# Substitutions in a minibinder against a response regulator receiver domain

An exposed leucine, flanked along its helix by glutamates, lay at the center of the site on the target, a response regulator receiver domain-containing protein from Zeaxanthinibacter enoshimensis.

Target sequence: MENMKILLVEDNEGDILLTQEALFENDSEIDLKIVRDGQSALDYVFKRNRYAEAESPDLILLDINIPRMNGHEVLKAIKTSEYRAIPVVILTTSTAENDIVQAYTNGVNAYVVKDFIFEDLNHVVTQIQYFWNSVATLPVKKYA

Starting binder, 64 residues: MIYYKIKEKLIRAVVKLMKRLGVDFKGVNLDEDTLYIEADIFRNLFSDSGYRNLDQIGEKIDVR

Predicted starting complex, target first:
Amino acid sequence: MENMKILLVEDNEGDILLTQEALFENDSEIDLKIVRDGQSALDYVFKRNRYAEAESPDLILLDINIPRMNGHEVLKAIKTSEYRAIPVVILTTSTAENDIVQAYTNGVNAYVVKDFIFEDLNHVVTQIQYFWNSVATLPVKKYA
Amino acid sequence: MIYYKIKEKLIRAVVKLMKRLGVDFKGVNLDEDTLYIEADIFRNLFSDSGYRNLDQIGEKIDVR
């Protein structure tokens, strides 16, 4: 069995560190890839430019507050593409109703509010990992 | 001597990372809310893990 492949789209190094350590505390065998802006996220998922040889992720963790191309645009681009079957979970500090409604309208698989406290973030990441790795059945990767 | 003072909210995560990677550090932990890591150790730790913009993790401090 290959390790679960997670693409994390986040530009804040502290939030990356918090998320990475929470993921690895629960499963040190994950294959985590990190991109720091929306264009890089799309290039990775669509296998363009420097990411031409990227393997499709099993799960995308997406912060909507990223530079240049916001996360709603990234979500919409993925969910209107041939890669739309890849689950996208928004993991963000925003509790704004408009952000939540927009995300689900654009086809997000889950919208998760993160806390800045490590113990709460660890709990949230654990629940996301457990659900997508152990409860949900993911499609066989046929995108490549 | 140059140290990095780890942002308070990140201290637990940095400690977990160091334990996971087996890194001995010559840091000064004045209490549970304060962690300093020697600059060479800090930079190697995060550069080897692919981090950028290290000022988002810690503040560089010149201690005399």

All structures and effects on binding were computed from predicted models of the interface, and none was measured.

The binder's first helix lay across that leucine, target Leu17, and its neighbor Leu18, with binder Lys16 and Arg20 forming salt bridges to target Glu25 and Glu21. A binder loop spanning Gly50 to Ile57 covered target Glu13 and reached Arg36. Each variant was made from the best design so far, and only improvements were carried forward.

## R20K and Y51L

This pair was predicted to bind far worse. Binder Arg20 had paired with target Glu21 and leaned on Phe24, while the loop's Tyr51 had covered target Glu13, Ile16 and Leu17 and hydrogen-bonded to Gln20. The variant could not be placed reliably, and either smaller side chain might have been responsible.

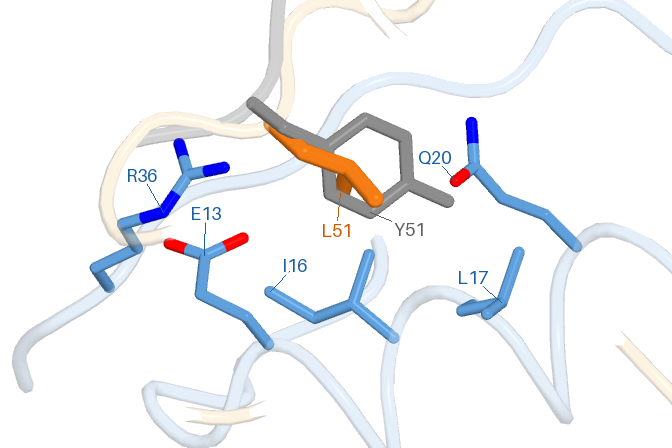
Y51L beside target Glu13, Ile16, Leu17, Gln20 and Arg36, with the old side chain gray, the new one orange and target residues blue. These views use one predicted model apiece and draw its polar contacts as dashes; a bond that most other predictions lack is treated as absent in the text.

## F46M and R52E

Computed binding went up, and both substitutions were kept. In the binder's second helix, Met46 gave up the phenylalanine's contact with target Leu17. In the loop, Glu52 retained the backbone hydrogen bond to target Glu13 and removed a positive charge beside target Arg36. That relief may have outweighed placing one acid near another, though neither substitution was tested alone.

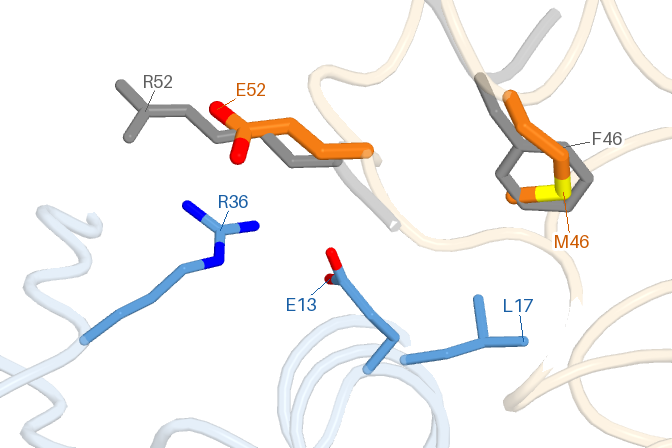
R52E and F46M with target Glu13, Leu17 and Arg36.

## R12Y and I57D

Predicted binding fell sharply, leaving no dependable pose. Arg12 in the binder's first helix had formed a salt bridge with target Asp120, and loop residue Ile57 had rested on target Glu13 and Leu17. An aspartate would plausibly repel Glu13, but the tyrosine could also have contributed.

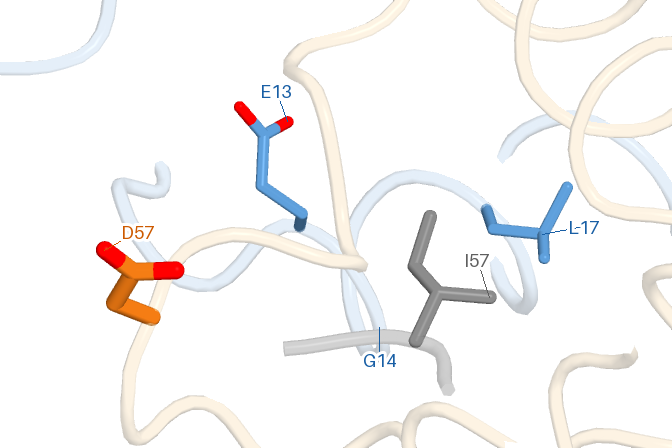
I57D, laid onto the earlier design's pose, near target Glu13, Gly14 and Leu17.

## D40E

D40E left computed binding about the same. Neither acid, on the binder's second helix, made lasting contact with the target.

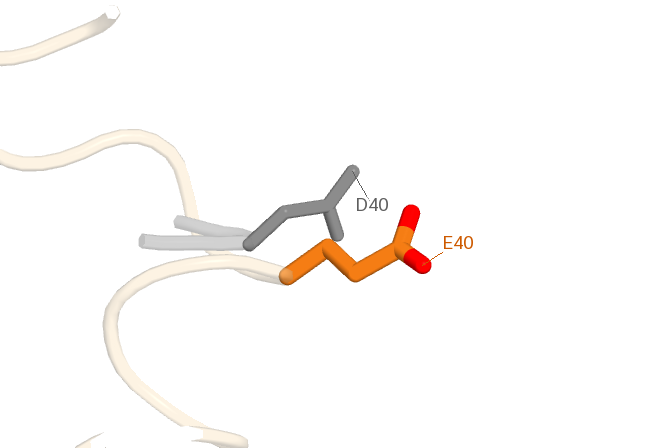
D40E, with no target residue close enough to draw.

## R12K and E52L

Together these made little difference to predicted binding. Binder Lys12 lost the bridge to target Asp120, while Leu52 lay against target Arg36 and preserved the backbone hydrogen bond to Glu13, a bond that needs no particular side chain.

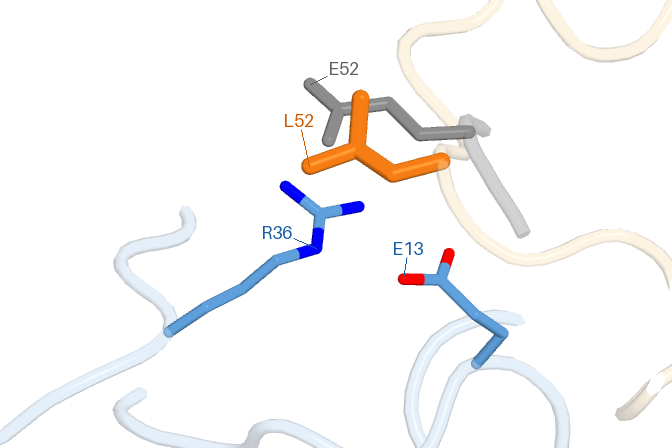
E52L with target Glu13 and Arg36.

## Y51F

The Y51F variant was predicted to bind better and became the best design so far. Removing the hydroxyl cost the hydrogen bond to target Gln20, but the ring still covered Glu13, Ile16 and Leu17. Perhaps that bond had not repaid the cost of stripping water from a hydroxyl on this partly hydrophobic patch.

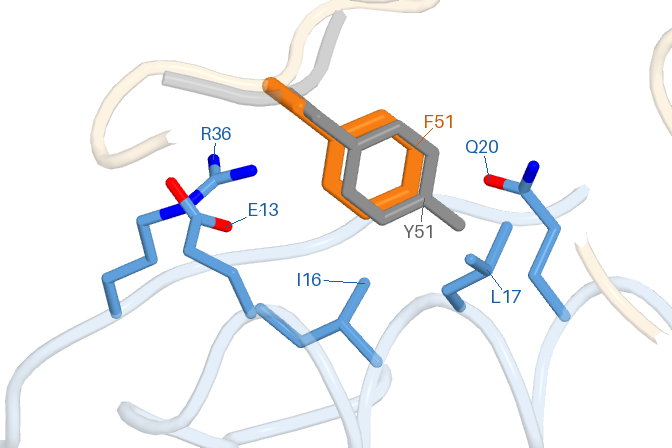
Y51F among target Glu13, Ile16, Leu17, Gln20 and Arg36.

## K16R and R20M

Computed binding dropped steeply, and the binder's placement became uncertain. Its Lys16 and Arg20 had bridged to target Glu25 and Glu21. Arginine preserves the first charge whereas methionine removes the second, making R20M the likelier, though unproven, cause.

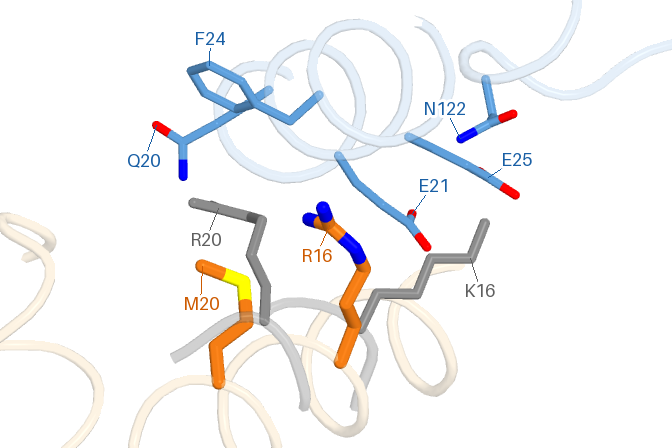
K16R and R20M with target Gln20, Glu21, Phe24, Glu25 and Asn122.

## A13M

On its own, A13M was predicted to bind far worse. Binder Ala13 had tucked its methyl group against target Leu17, Leu18 and Glu21. No reliable pose emerged with methionine, probably because the helices approached too closely to admit it.

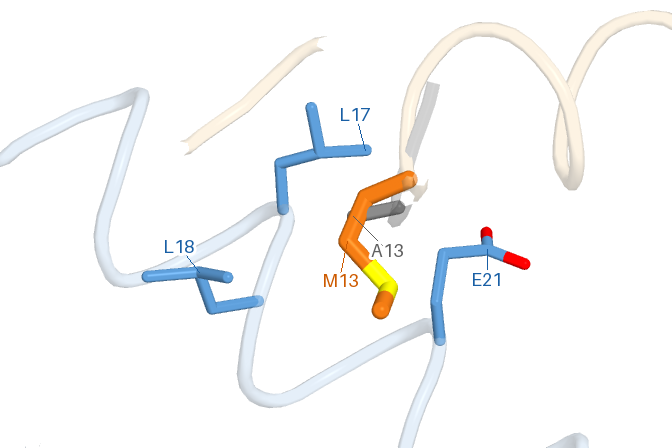
A13M facing target Leu17, Leu18 and Glu21.

## N29I and M46L

Computed binding went down. Neither binder position, 29 on the second strand or 46 on the second helix, consistently touched the target before or after, so the contacts did not explain the loss.

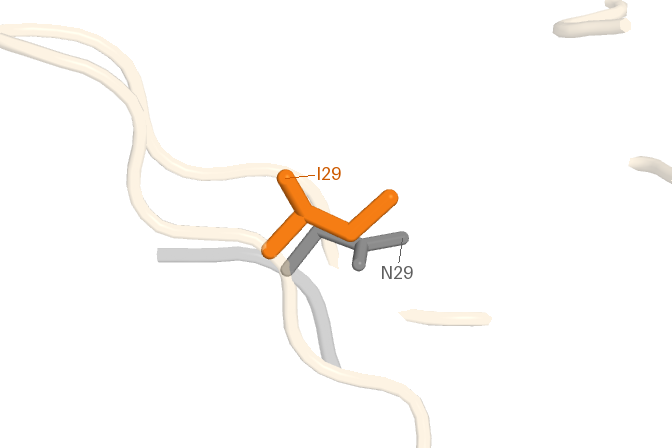
N29I, with no target residue near enough to show.

## K16L and R20K

This variant was predicted to bind much worse. Binder Leu16 only grazed target Glu21 and Glu25, although Arg12 took over the Glu25 bridge. Binder Lys20 still paired with target Glu21 but left Phe24, and the Leu17 residues of the two chains parted. Lysine may have supplied arginine's charge without the packing of its flat guanidinium group.

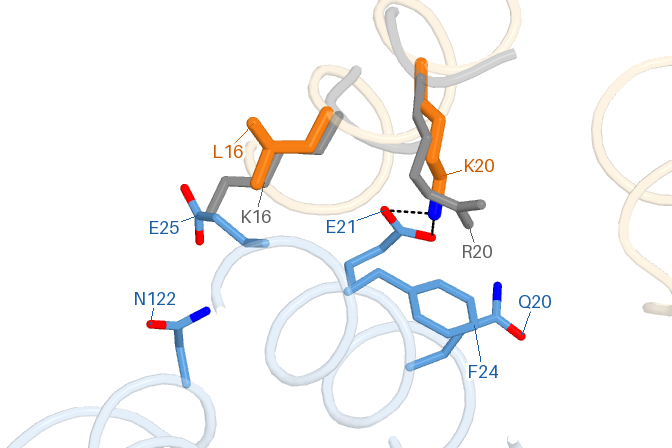
R20K and K16L with target Gln20, Glu21, Phe24, Glu25 and Asn122.

## R20V and F51I

The result was a large fall in computed binding. Binder Ile51 touched the same residues as the ring had, but Val20 reached neither target Glu21 nor Phe24. Although binder Lys16 picked up Glu21, Ala13 lost target Leu17 and Leu18, and binder Leu17 lost target Leu17. This suggested a loosened first helix, without clearing F51I.

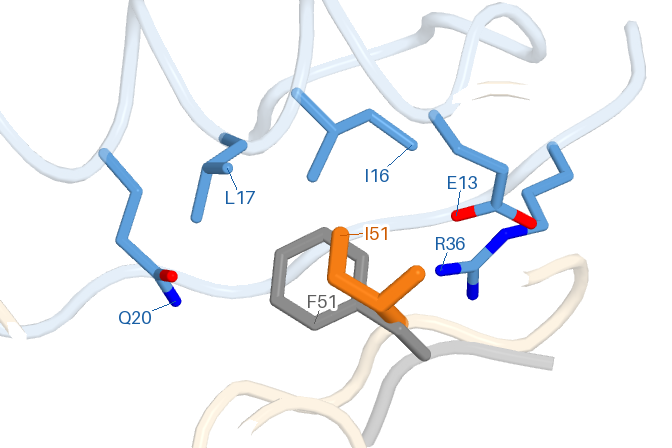
F51I among target Glu13, Ile16, Leu17, Gln20 and Arg36.

## R43E

R43E raised computed binding and was carried forward. Neither side chain at this second-helix position steadily touched the target, and binder Asn53 lost its contacts with target Glu13, so direct contacts offered no explanation.

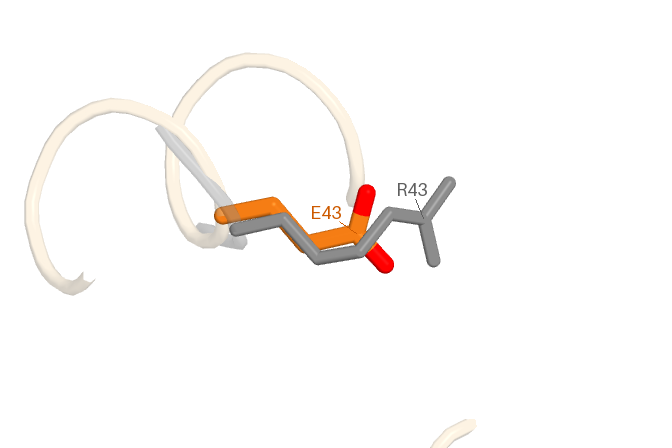
R43E, with no target residue within drawing range.

## Q56Y

With Q56Y, the design was predicted to bind far worse. The binder loop's Gln56 had hydrogen-bonded to the backbone of target Glu13. Tyrosine stayed against that residue without the bond, and a salt bridge that binder Glu52 had by then formed with target Arg36 disappeared. Binder Asn53 regained a backbone hydrogen bond to Glu13, apparently too little to compensate.

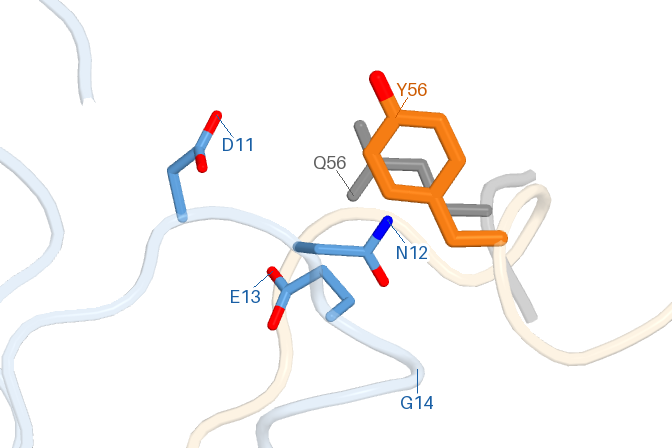
Q56Y beside target Asp11, Asn12, Glu13 and Gly14.

## K9R and V14M

Computed binding went up, making this the best design so far. In the binder's first helix, Lys9 had only brushed target Leu18 and Phe116, whereas Arg9 formed a salt bridge with Asp15. Binder Met14 settled onto target Leu17, which valine had scarcely reached, while binder Ile57 lost touch with it. Either longer side chain could have accounted for the gain.

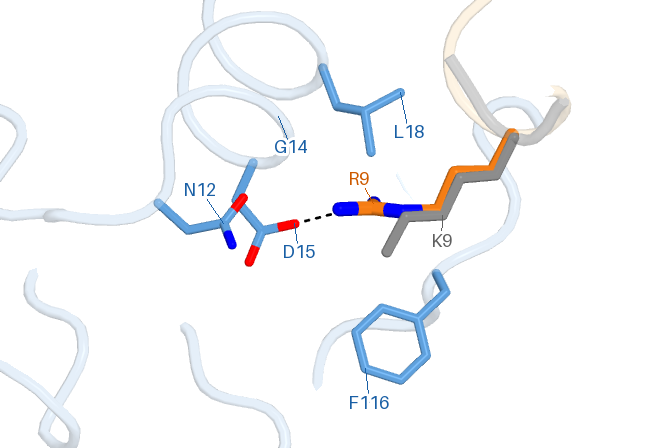
K9R with target Asn12, Gly14, Asp15, Leu18 and Phe116.

## I57K

I57K sent computed binding far down. The binder's isoleucine had rested on target Glu13; lysine kept that contact, added a salt bridge to it and reached target Leu17. These contacts did not explain the loss, though partly burying a charge may have been costly.

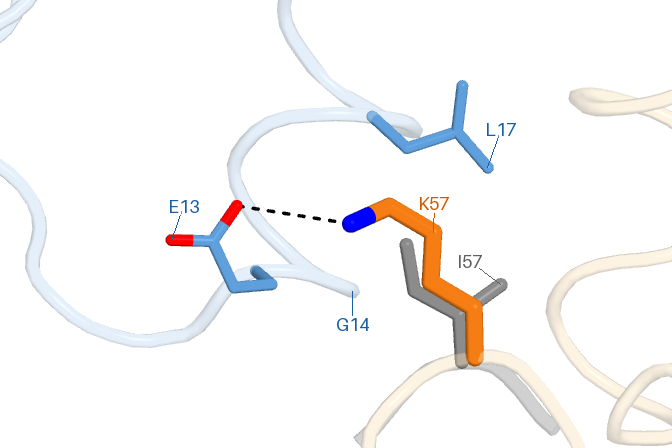
I57K near target Glu13, Gly14 and Leu17.

## R12K and E52T

Predicted binding stayed roughly level. Binder Arg12 by now paired with target Glu119, and lysine kept that bridge while also touching Phe118. Binder Thr52 exchanged the bridge to target Arg36 for another hydrogen bond to Glu13, which binder Asn53 also contacted again, possibly an even trade.

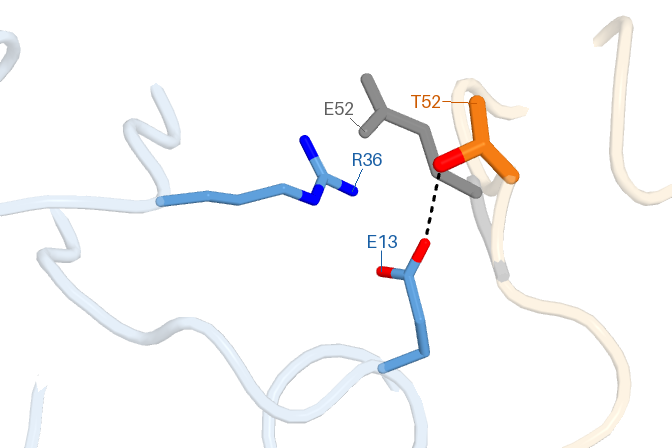
E52T with target Glu13 and Arg36.

## V15R

Computed binding hardly moved with V15R. Although on the binder's first helix, neither valine nor arginine engaged the target steadily.

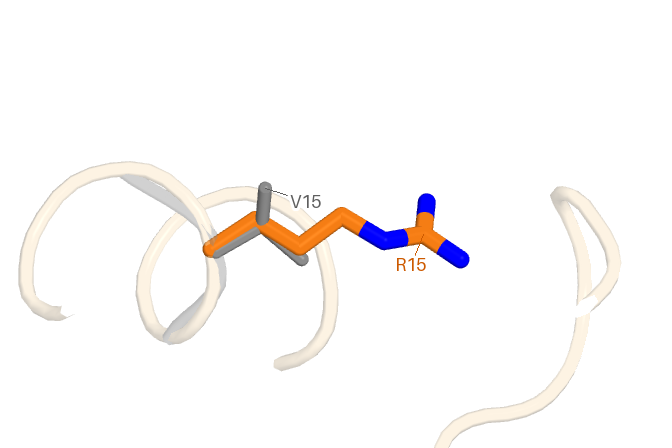
V15R, with no target residue close enough to appear.

## K16L

Alone, K16L was predicted to bind about as well. Binder Leu16 lost the salt bridge to target Glu25 but remained against Phe118. The bridge therefore seemed dispensable, pointing toward R20K in the earlier pairing, although the surrounding sequence had since changed.

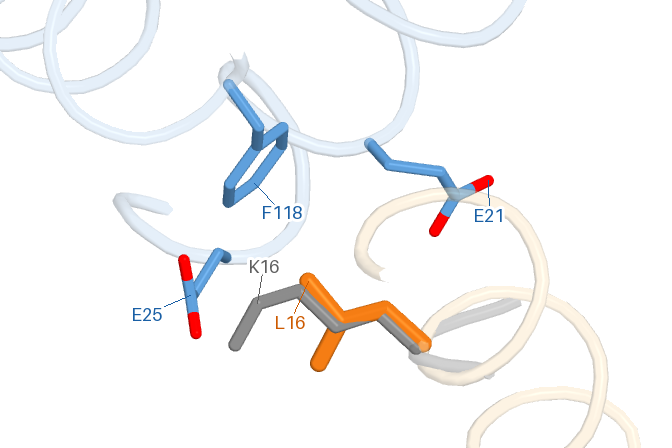
K16L with target Glu21, Glu25 and Phe118.

## R12H

R12H left computed binding essentially unchanged. The binder's histidine only skimmed target Glu119, suggesting that arginine's salt bridge there had contributed little.

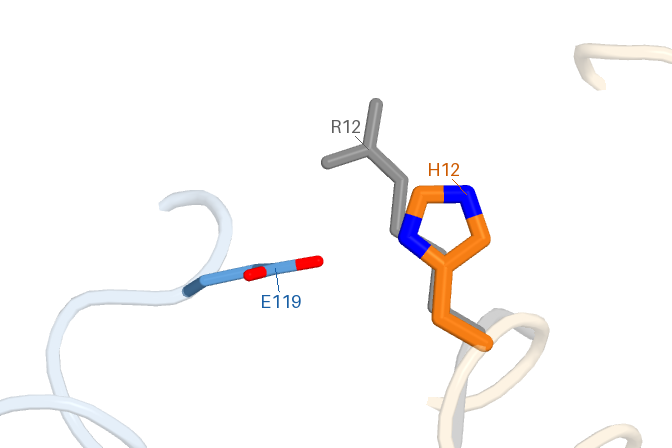
R12H beside target Glu119.

## The final design

The best design overall carried K9R, V14M, R43E, F46M, Y51F and R52E. It was predicted to bind far better than the start, with a confidently modelled interface.

Final sequence: MIYYKIKERLIRAMVKLMKRLGVDFKGVNLDEDTLYIEADIFENLMSDSGFENLDQIGEKIDVR

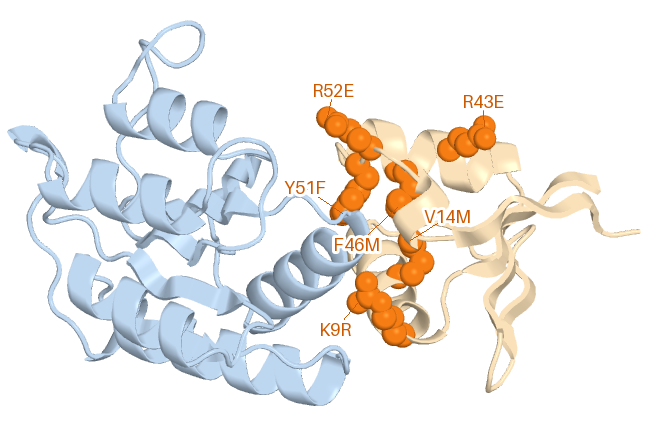
The final complex, with the target pale blue, the binder pale orange and side chains that differ from the start as orange spheres.

## What this target wants from a binder

The predictions favored a helix fitted closely over target Leu17 and Leu18, with a small alanine at binder position 13 surrounded by hydrophobic Leu10, Met14 and Leu17. Arginines at binder positions 9 and 20 flanked this patch, pairing with target Asp15 and Glu21. Every variant replacing Arg20, which also lay against target Phe24, was predicted to bind far worse, though each carried a second substitution.

In the binder loop, the predictions favored phenylalanine at 51 over target Ile16 and Leu17, glutamine at 56 to bond with the Glu13 backbone, and isoleucine at 57. Position 52, beside target Arg36, accepted glutamate, leucine or threonine, suggesting that avoiding positive charge mattered most there.

The models argued against bulk at binder position 13, tyrosine at 56 and charge at 57. Salt bridges from binder positions 12 and 16 appeared individually optional, so even on this acidic surface, close fit seemed to count for more than additional charge pairs.